Designing a minibinder against 2-C-methyl-D-erythritol 2,4-cyclodiphosphate synthase

The target is 2-C-methyl-D-erythritol 2,4-cyclodiphosphate synthase from Gammaproteobacteria: MIRIGHGYDCHRLIDGDRLILGGVEIPFHKKFQAHSDGDVVLHAVIDALLGAAGLGDIGKYFPDNDPRYENASSMGLLSATYQMLKKKKLKVINLDITIIAETPKLAAHKLAMQVNIAHALQMDIQFVNVKAKTNEGMDAIGEGEGIAVHAVVLLCIPIATEFS

The starting design is a 74-residue minibinder: QTLEELIEELERLFRELDEKYGEGFSLEEIIELLLNADDGDEEEIAEAAEITLDILRRIRKEREEEEEEEEEEQ

Predicted structure:
Amino acid sequence: MIRIGHGYDCHRLIDGDRLILGGVEIPFHKKFQAHSDGDVVLHAVIDALLGAAGLGDIGKYFPDNDPRYENASSMGLLSATYQMLKKKKLKVINLDITIIAETPKLAAHKLAMQVNIAHALQMDIQFVNVKAKTNEGMDAIGEGEGIAVHAVVLLCIPIATEFS
Amino acid sequence: QTLEELIEELERLFRELDEKYGEGFSLEEIIELLLNADDGDEEEIAEAAEITLDILRRIRKEREEEEEEEEEEQ
Repeated sequence: MIRIGHGYDCHRLIDGDRLILGGVEIPFHKKFQAHSDGDVVLHAVIDALLGAAGLGDIGKYFPDNDPRYENASSMGLLSATYQMLKKKKLKVINLDITIIAETPKLAAHKLAMQVNIAHALQMDIQFVNVKAKTNEGMDAIGEGEGIAVHAVVLLCIPIATEFS
Repeated sequence: QTLEELIEELERLFRELDEKYGEGFSLEEIIELLLNADDGDEEEIAEAAEITLDILRRIRKEREEEEEEEEEEQ
């Protein structure tokens, strides 16, 4: 059985000195306005995984107003989400990520994001894809007020154990 | 450090993590992804390799700490 999930997240940028995207620290003159590290890439991935699992969305499990997660790393939240999938016997097939940002340039950071995500989800890196593009100056993201991410994931339940 | 030296170090560390911890990374695919970075010239490829090496070293350290904790609990 195959299941699809889609995730979305965005965060405002405010004055600061770094971003964390896909678990990669990137020096920058802004940071995310968030209670956690604001890793919008990992949040979209978590949202997609939960969606494909039929478990709801990221806000159900990791609400912004929960003090347990105020200082939590998003890599830790991704790992927790993966454990939920393991308990349901779900496997990740592939993952496709689109980052919409005017700045910074992300080309040098994509592989590191893929390694982090593949490691956390125990999958081969060839099945994790990261794309980055601008919004062409359009809307709040295009004016540099924030970064948005879409993630799409396929999950499966291994059928072979049910046929034996 | 030259690009060749960075790539050699990447290959060594990926191989180590796969053989010792079963990380399951395809070495050939990782090198292909690195060398085919869309907007990369050699400087951007080297920067990507350095950033990726830092992540792999962190993963190795985490795995080593997990082994030490398991041994102490046994």

The site centres on a helical stretch of the target, where Ala107, Ala108, Leu111, Ala112 and Val115 offer a nonpolar surface leading to polar Asn116 and His119. A loop from Gln122 to Gln126 follows. Residues numbered above 74 always belong to the target, and lower numbers are the binder's unless stated otherwise.

All structures and binding effects here come from computation, not laboratory measurement. Each mutant is compared with the baseline, the best design so far.

What does Glu44Gln/Ala48Tyr do? In the binder's third helix, Glu44 grazes Lys105 and Ala108, while Ala48 rests against Ala108.

Prediction: Computed binding goes down sharply, and the binder cannot be placed reliably. Tyrosine may be too large for the space against Ala108, though the two mutations are not tested separately.

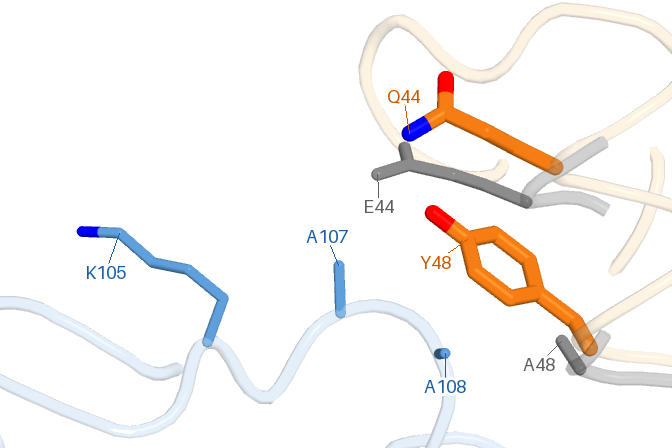
Glu44Gln/Ala48Tyr, with old side chains in gray, new ones in orange, and target Lys105, Ala107 and Ala108 in blue. Each close-up shows one of several predicted models, with close polar atoms joined by dashes; the discussion ignores those that don't recur across predictions.

How does Ile51Trp fare, enlarging a third-helix residue that lies against Ala108 and His109?

Prediction: Predicted affinity hardly moves, and the baseline stays. Tryptophan keeps His109 and trades Ala108 for the target's Val24, Glu25 and Pro27. Binder Glu29 gains a hydrogen bond to Gln126 but approaches the like-charged Asp124, so gains and costs may cancel.

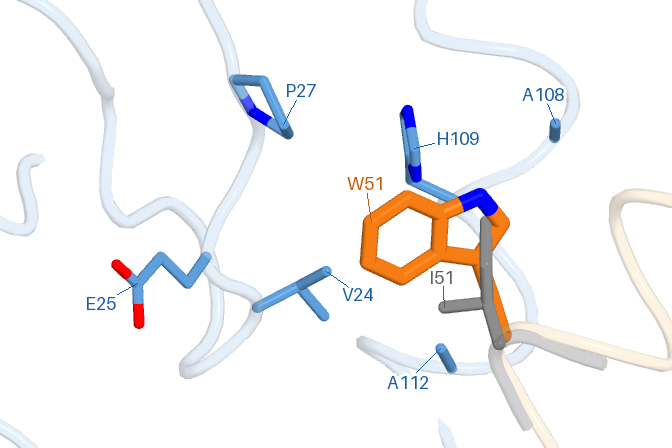
Ile51Trp among target Val24, Glu25, Pro27, Ala108 and His109.

What follows from Glu47Lys, a charge reversal where the third helix touches Ala108?

Prediction: The predicted effect is neutral, and the mutation is left behind. Lysine also touches Ala108, suggesting that this contact uses the side chain's carbon stem regardless of charge.

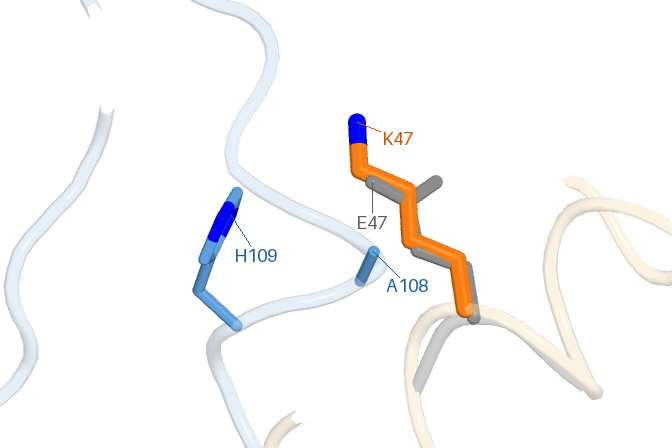
Glu47Lys beside target Ala108 and His109.

What about Gly24Arg/Ile55Val? Gly24, in the loop after the first helix, only brushes Asp124. Ile55, in the third helix, meets Val115 and Asn116.

Prediction: The pair brings a predicted gain and becomes the baseline. Arg24 lies against Asp124, and its backbone hydrogen-bonds to that of Ile125. Val55 keeps the old contacts and adds Ala112. Anchoring the loop and seating the helix more snugly could both contribute.

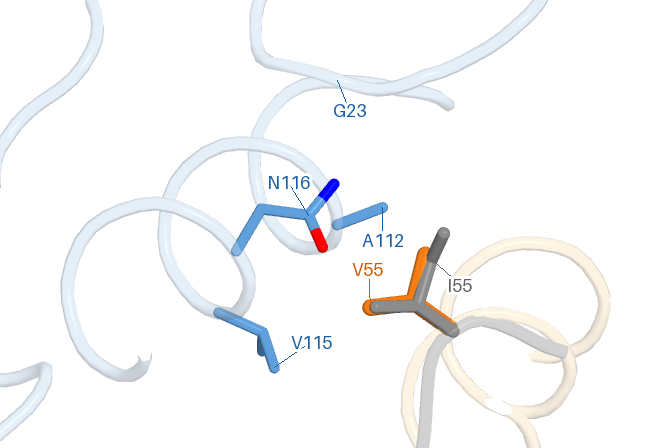
Ile55Val facing target Ala112, Val115 and Asn116.

How does the interface respond to Glu29Tyr/Glu47Tyr? Glu29, in the second helix, touches and hydrogen-bonds to Gln126 near the negative Asp124, while Glu47 contacts Ala108.

Prediction: Computed binding holds level, so the baseline is unchanged. The tyrosines touch Gln126 and Ala108, respectively. Relief from charge repulsion may be offset by the lost hydrogen bond.

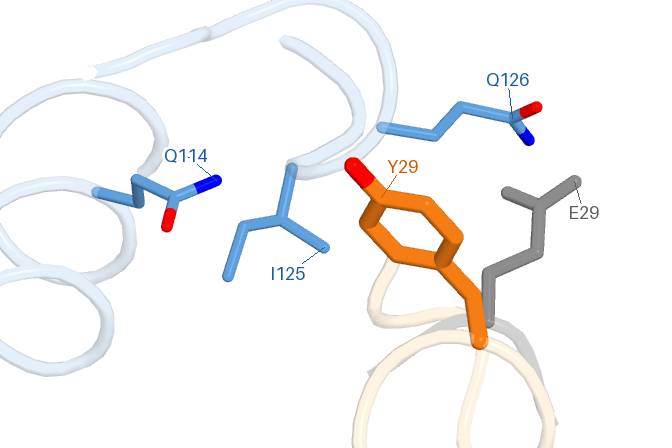
Glu29Tyr near target Gln114, Ile125 and Gln126.

Asp38, in the loop between the second and third helices, makes only glancing contact with Ala107. What happens with Asp38Phe?

Prediction: Predicted affinity rises, and Phe38 is carried forward. Its ring settles on Ala107, whose methyl group probably suits a nonpolar partner better than a carboxylate. Elsewhere, Glu23 now leans on His119, and Ser26 hydrogen-bonds to Asp124 and Gln126.

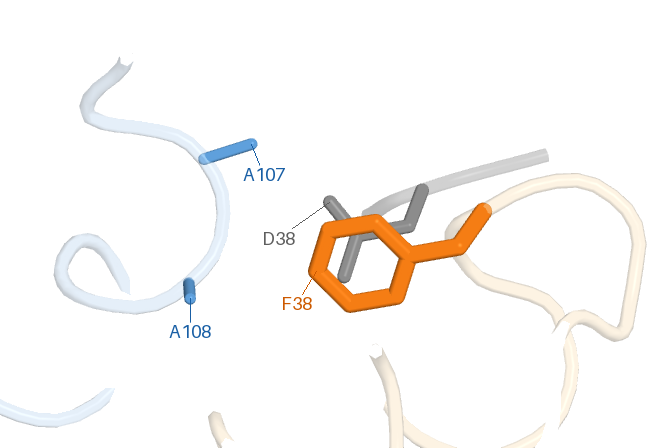
Asp38Phe next to target Ala107 and Ala108.

What is the effect of Glu23Asn/Thr52Ser? Loop residue Glu23 touches and hydrogen-bonds to His119, and Thr52 in the third helix sits against Leu111.

Prediction: There is a large predicted loss, with no dependable model of the complex. Asparagine may be too short to reach His119, and serine lacks threonine's methyl group for packing. Either or both could be responsible.

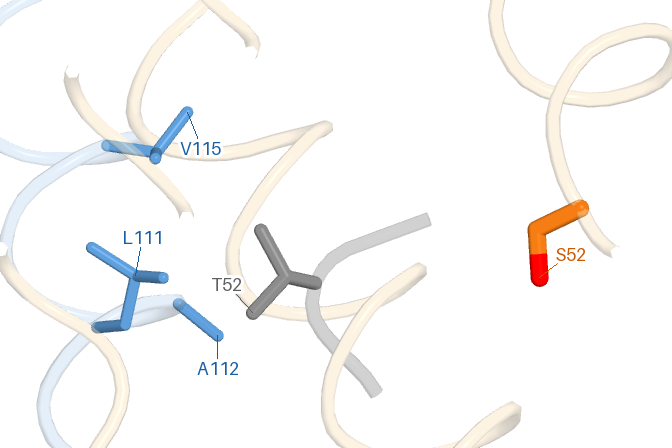
Thr52Ser, laid onto the baseline's pose, with target Leu111, Ala112 and Val115.

Where does Ile30Thr/Glu67Ala lead? Ile30 in the second helix contacts Leu111 and Ile125, whereas Glu67, late in the third, has no lasting contact with the target.

Prediction: Computed binding goes up, and both mutations join the baseline. Thr30 keeps Leu111 but lets go of Ile125, and Ala67 remains outside the interface. These contacts do not explain the gain.

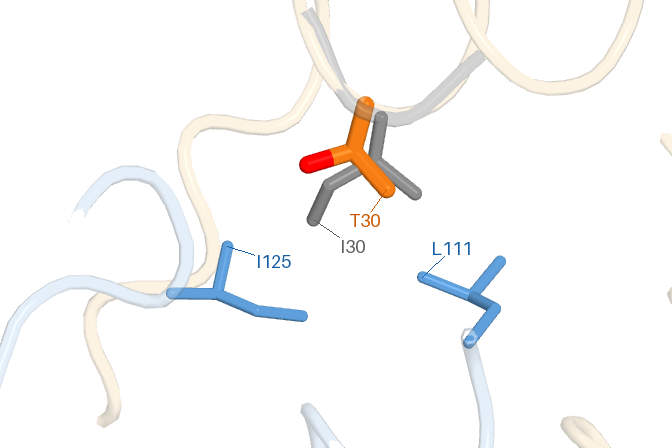
Ile30Thr beside target Leu111 and Ile125.

Loop residue Phe38 now covers Ala107 and Ala108. What does Phe38Ile change?

Prediction: Predicted affinity falls steeply. Isoleucine reaches only Ala107, and Arg24 loses both its Asp124 contact and its backbone bond to Ile125. Being nonpolar is apparently not enough here, and the broad ring may help position the whole binder.

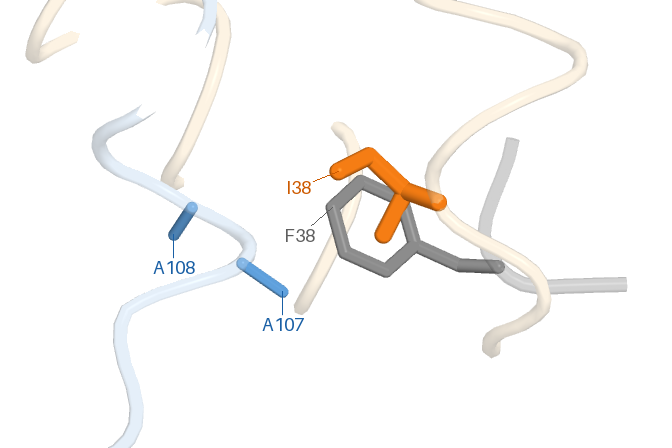
Phe38Ile with target Ala107 and Ala108.

What comes of Glu47Met/Ala48Ser, at third-helix neighbours that both rest on Ala108?

Prediction: The pair is predicted to be harmless but offers no advantage and is not kept. Both residues still touch Ala108, and Ser48 hydrogen-bonds to its backbone. That bond may only repay the cost of taking a hydroxyl out of water.

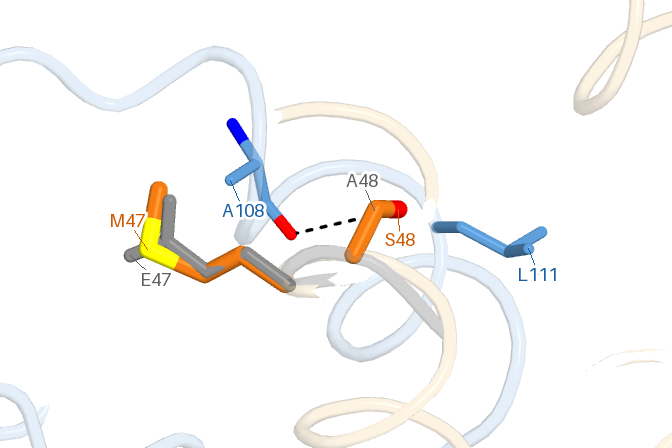
Glu47Met/Ala48Ser near target Ala108 and Leu111.

How does Phe38Tyr fare, adding a hydroxyl to the loop's ring over Ala107 and Ala108?

Prediction: The predicted effect is negative. Tyrosine touches Ala107 and hydrogen-bonds to its backbone, but gives up Ala108. Since isoleucine also misses Ala108, covering both alanines may be what distinguishes phenylalanine.

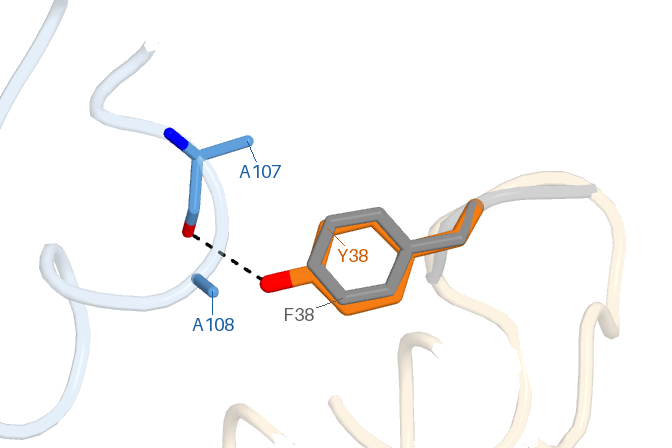
Phe38Tyr alongside target Ala107 and Ala108.

Ile59, in the third helix, presses against His119. What does Ile59Lys do?

Prediction: This mutation is predicted to be very harmful. Lysine only skims Asn116 and His119. Although Phe25 gains His119 and Thr30 gains Ile125, Phe14 leaves Val115, Arg24 releases Asp124 and Ile125, and Glu29 nears the like-charged Asp124. A flexible, charged chain seems a poor substitute for compact nonpolar packing.

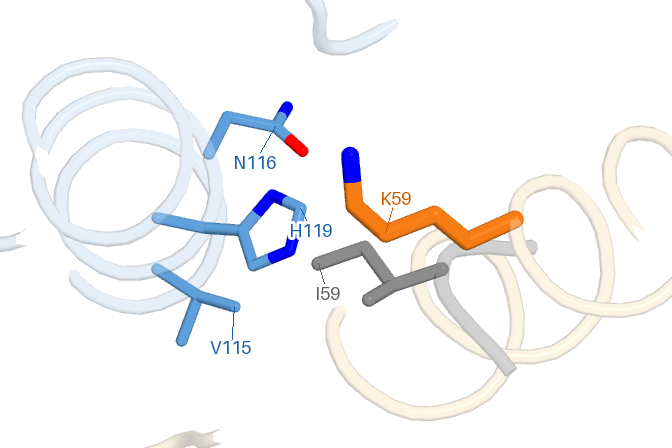
Ile59Lys opposite target Val115, Asn116 and His119.

And what of Ile59Tyr, which puts an aromatic ring at that same contact with His119?

Prediction: Computed binding goes far down. Tyrosine touches Val115, Asn116 and His119 and hydrogen-bonds to Asn116, while Ser26 gains a backbone hydrogen bond with Asp124. However, Val55 loses Ala112, and binder Glu62 loses a hydrogen bond to His119. The ring may wedge the helix out of place.

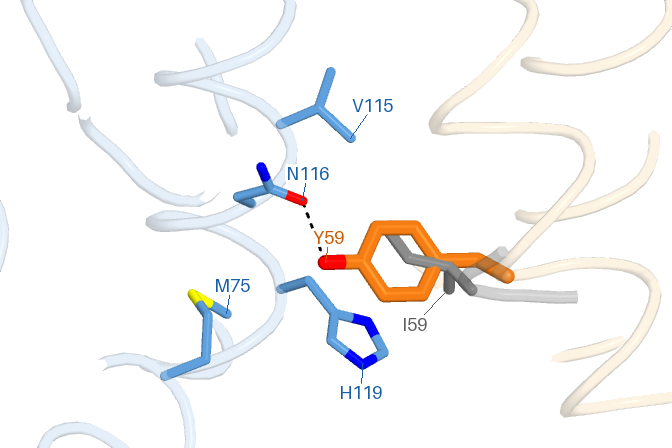
Ile59Tyr with target Met75, Val115, Asn116 and His119.

What happens with Phe25Leu, where the binder's first loop lays a ring against Val115 and Ile125?

Prediction: The result is a predicted loss. Leucine touches Ala118 instead, Phe14 loses Val115, and Arg24 parts from Asp124 and Ile125. The ring probably bridges the target's helix and loop in a way that leucine cannot.

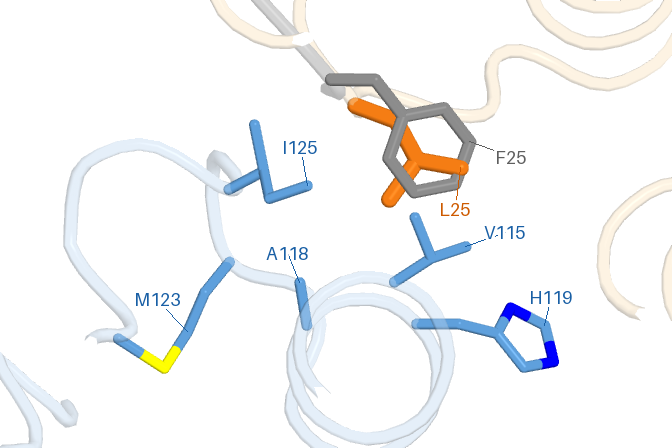
Phe25Leu among target Val115, Ala118, His119, Met123 and Ile125.

How does Glu23Trp/Thr30Glu compare? In the baseline, loop residue Glu23 touches and hydrogen-bonds to His119, and second-helix Thr30 meets Leu111.

Prediction: Predicted affinity falls. Trp23 spreads over Val115, Ala118 and His119, and Glu30 touches Ile125 instead of Leu111. New contacts appear, including Phe14 with Ile125 and a hydrogen bond from Arg63 to His119, but Phe25 loses Val115 and Arg24 loses Asp124 and Ile125. Tryptophan may displace its neighbours, though the added charge could also matter.

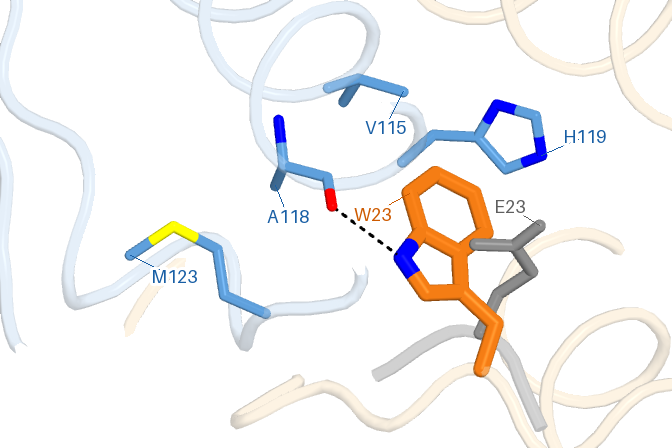
Glu23Trp near target Val115, Ala118, His119 and Met123.

Ser26, in the first loop, hydrogen-bonds to Asp124 and Gln126. What follows from Ser26Gln?

Prediction: The mutation is predicted to be helpful and enters the baseline. Glutamine drops the hydrogen bond to Gln126 but keeps the one to Asp124, and lies along Asp124, Ile125 and Gln126. Phe25 also gains His119. The longer side chain likely adds packing while still satisfying a polar partner.

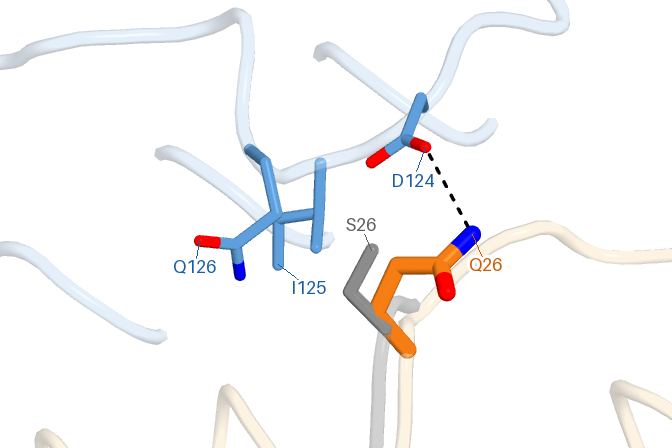
Ser26Gln beside target Asp124, Ile125 and Gln126.

What is the effect of Thr52Glu, where the third helix meets Leu111?

Prediction: The predicted effect is strongly negative, and no trustworthy bound arrangement emerges. A longer, charged side chain probably fits badly against leucine. Together with the earlier serine-containing mutant, this hints at a narrow preference for threonine's shape.

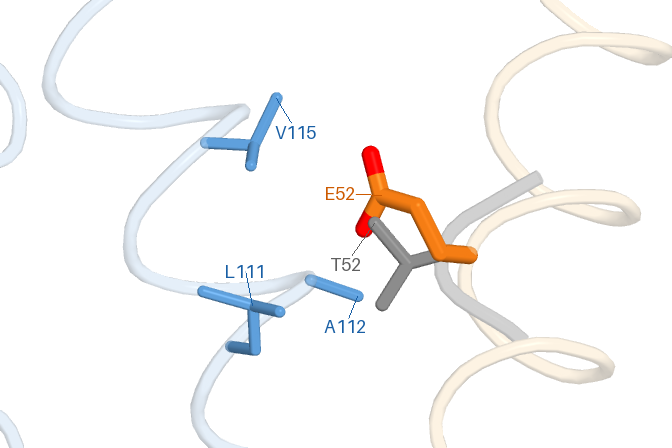
Thr52Glu with target Leu111, Ala112 and Val115.

What about Phe14Leu/Glu23Leu? Phe14 reaches from the first helix to Val115, and loop residue Glu23 lies against His119 and hydrogen-bonds to it.

Prediction: Predicted affinity falls a long way. Leu14 has no stable target contact, and Leu23 touches His119 without the hydrogen bond. Arg24 loses Met123, Asp124 and its backbone bond to Ile125. Shorter reach, the missing polar bond or both may unsettle the loop.

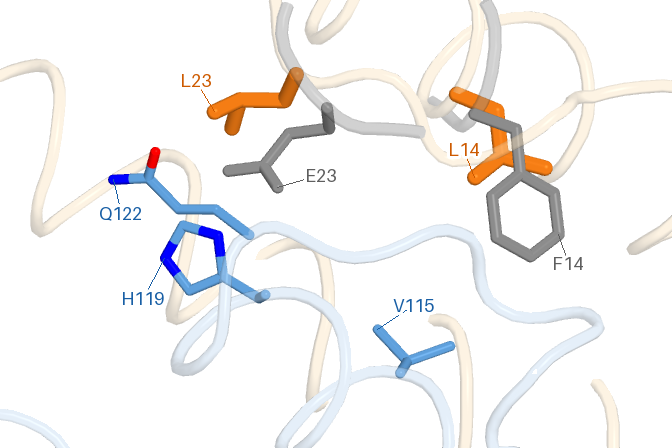
Phe14Leu/Glu23Leu near target Val115, His119 and Gln122.

How does Ile59His fare, placing a small polar ring where the third helix rests on His119?

Prediction: It brings a large predicted loss. His59 touches Asn116 and His119 and hydrogen-bonds to Asn116, but His119 loses its contact with Phe25 and its bond to Glu62. As with lysine and tyrosine, replacing isoleucine appears to disturb the surrounding fit.

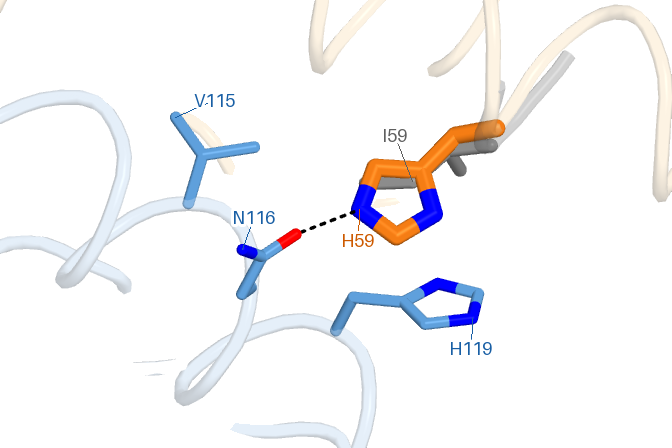
Ile59His facing target Val115, Asn116 and His119.

The best design carries Gly24Arg/Ser26Gln/Ile30Thr/Asp38Phe/Ile55Val/Glu67Ala, with a confidently modelled interface and computed binding far above that of the start. Its sequence is: QTLEELIEELERLFRELDEKYGERFQLEETIELLLNAFDGDEEEIAEAAEITLDVLRRIRKEREEEAEEEEEEQ

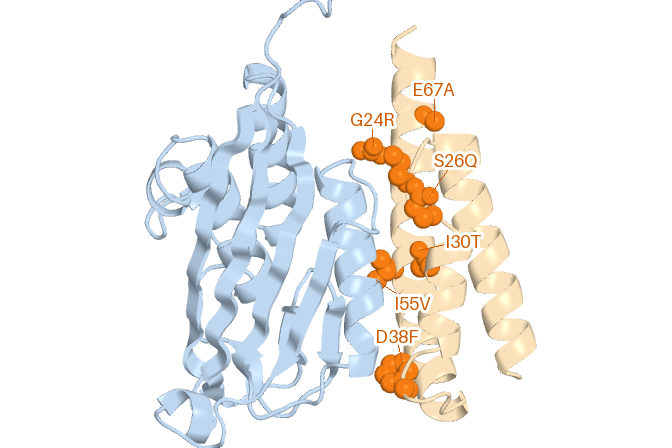
The final complex, with the target in pale blue, the binder in pale orange, and side chains that differ from the start as orange spheres.

The predictions favor a binder that covers the target's nonpolar helix while holding the adjoining loop. Along the helix, they prefer phenylalanine at binder position 38 over Ala107 and Ala108, threonine at 52 against Leu111, and compact, nonpolar isoleucine at 59 against His119. Position 48 probably needs to stay small. Thr30 and Val55 fit, although each arrives with another mutation, and positions 29, 47 and 51 tolerate the changes tried.

Toward the target's loop, the predictions favor phenylalanine at 25 bridging Val115 and Ile125, glutamine at 26 along Asp124 to Gln126, and Arg24 with its backbone bonded to Ile125. Every mutant that loses this bond shows a predicted loss. Paired mutations also suggest keeping the ring of Phe14 on Val115 and the hydrogen bond from Glu23 to His119.

They disfavor a negative charge at 52, charged side chains or polar rings at 59, and aliphatic replacements for the rings at 25 and 38. An extra hydrogen bond, as with Tyr38, Tyr59 or His59, is not predicted to pay off when it comes at the expense of existing packing.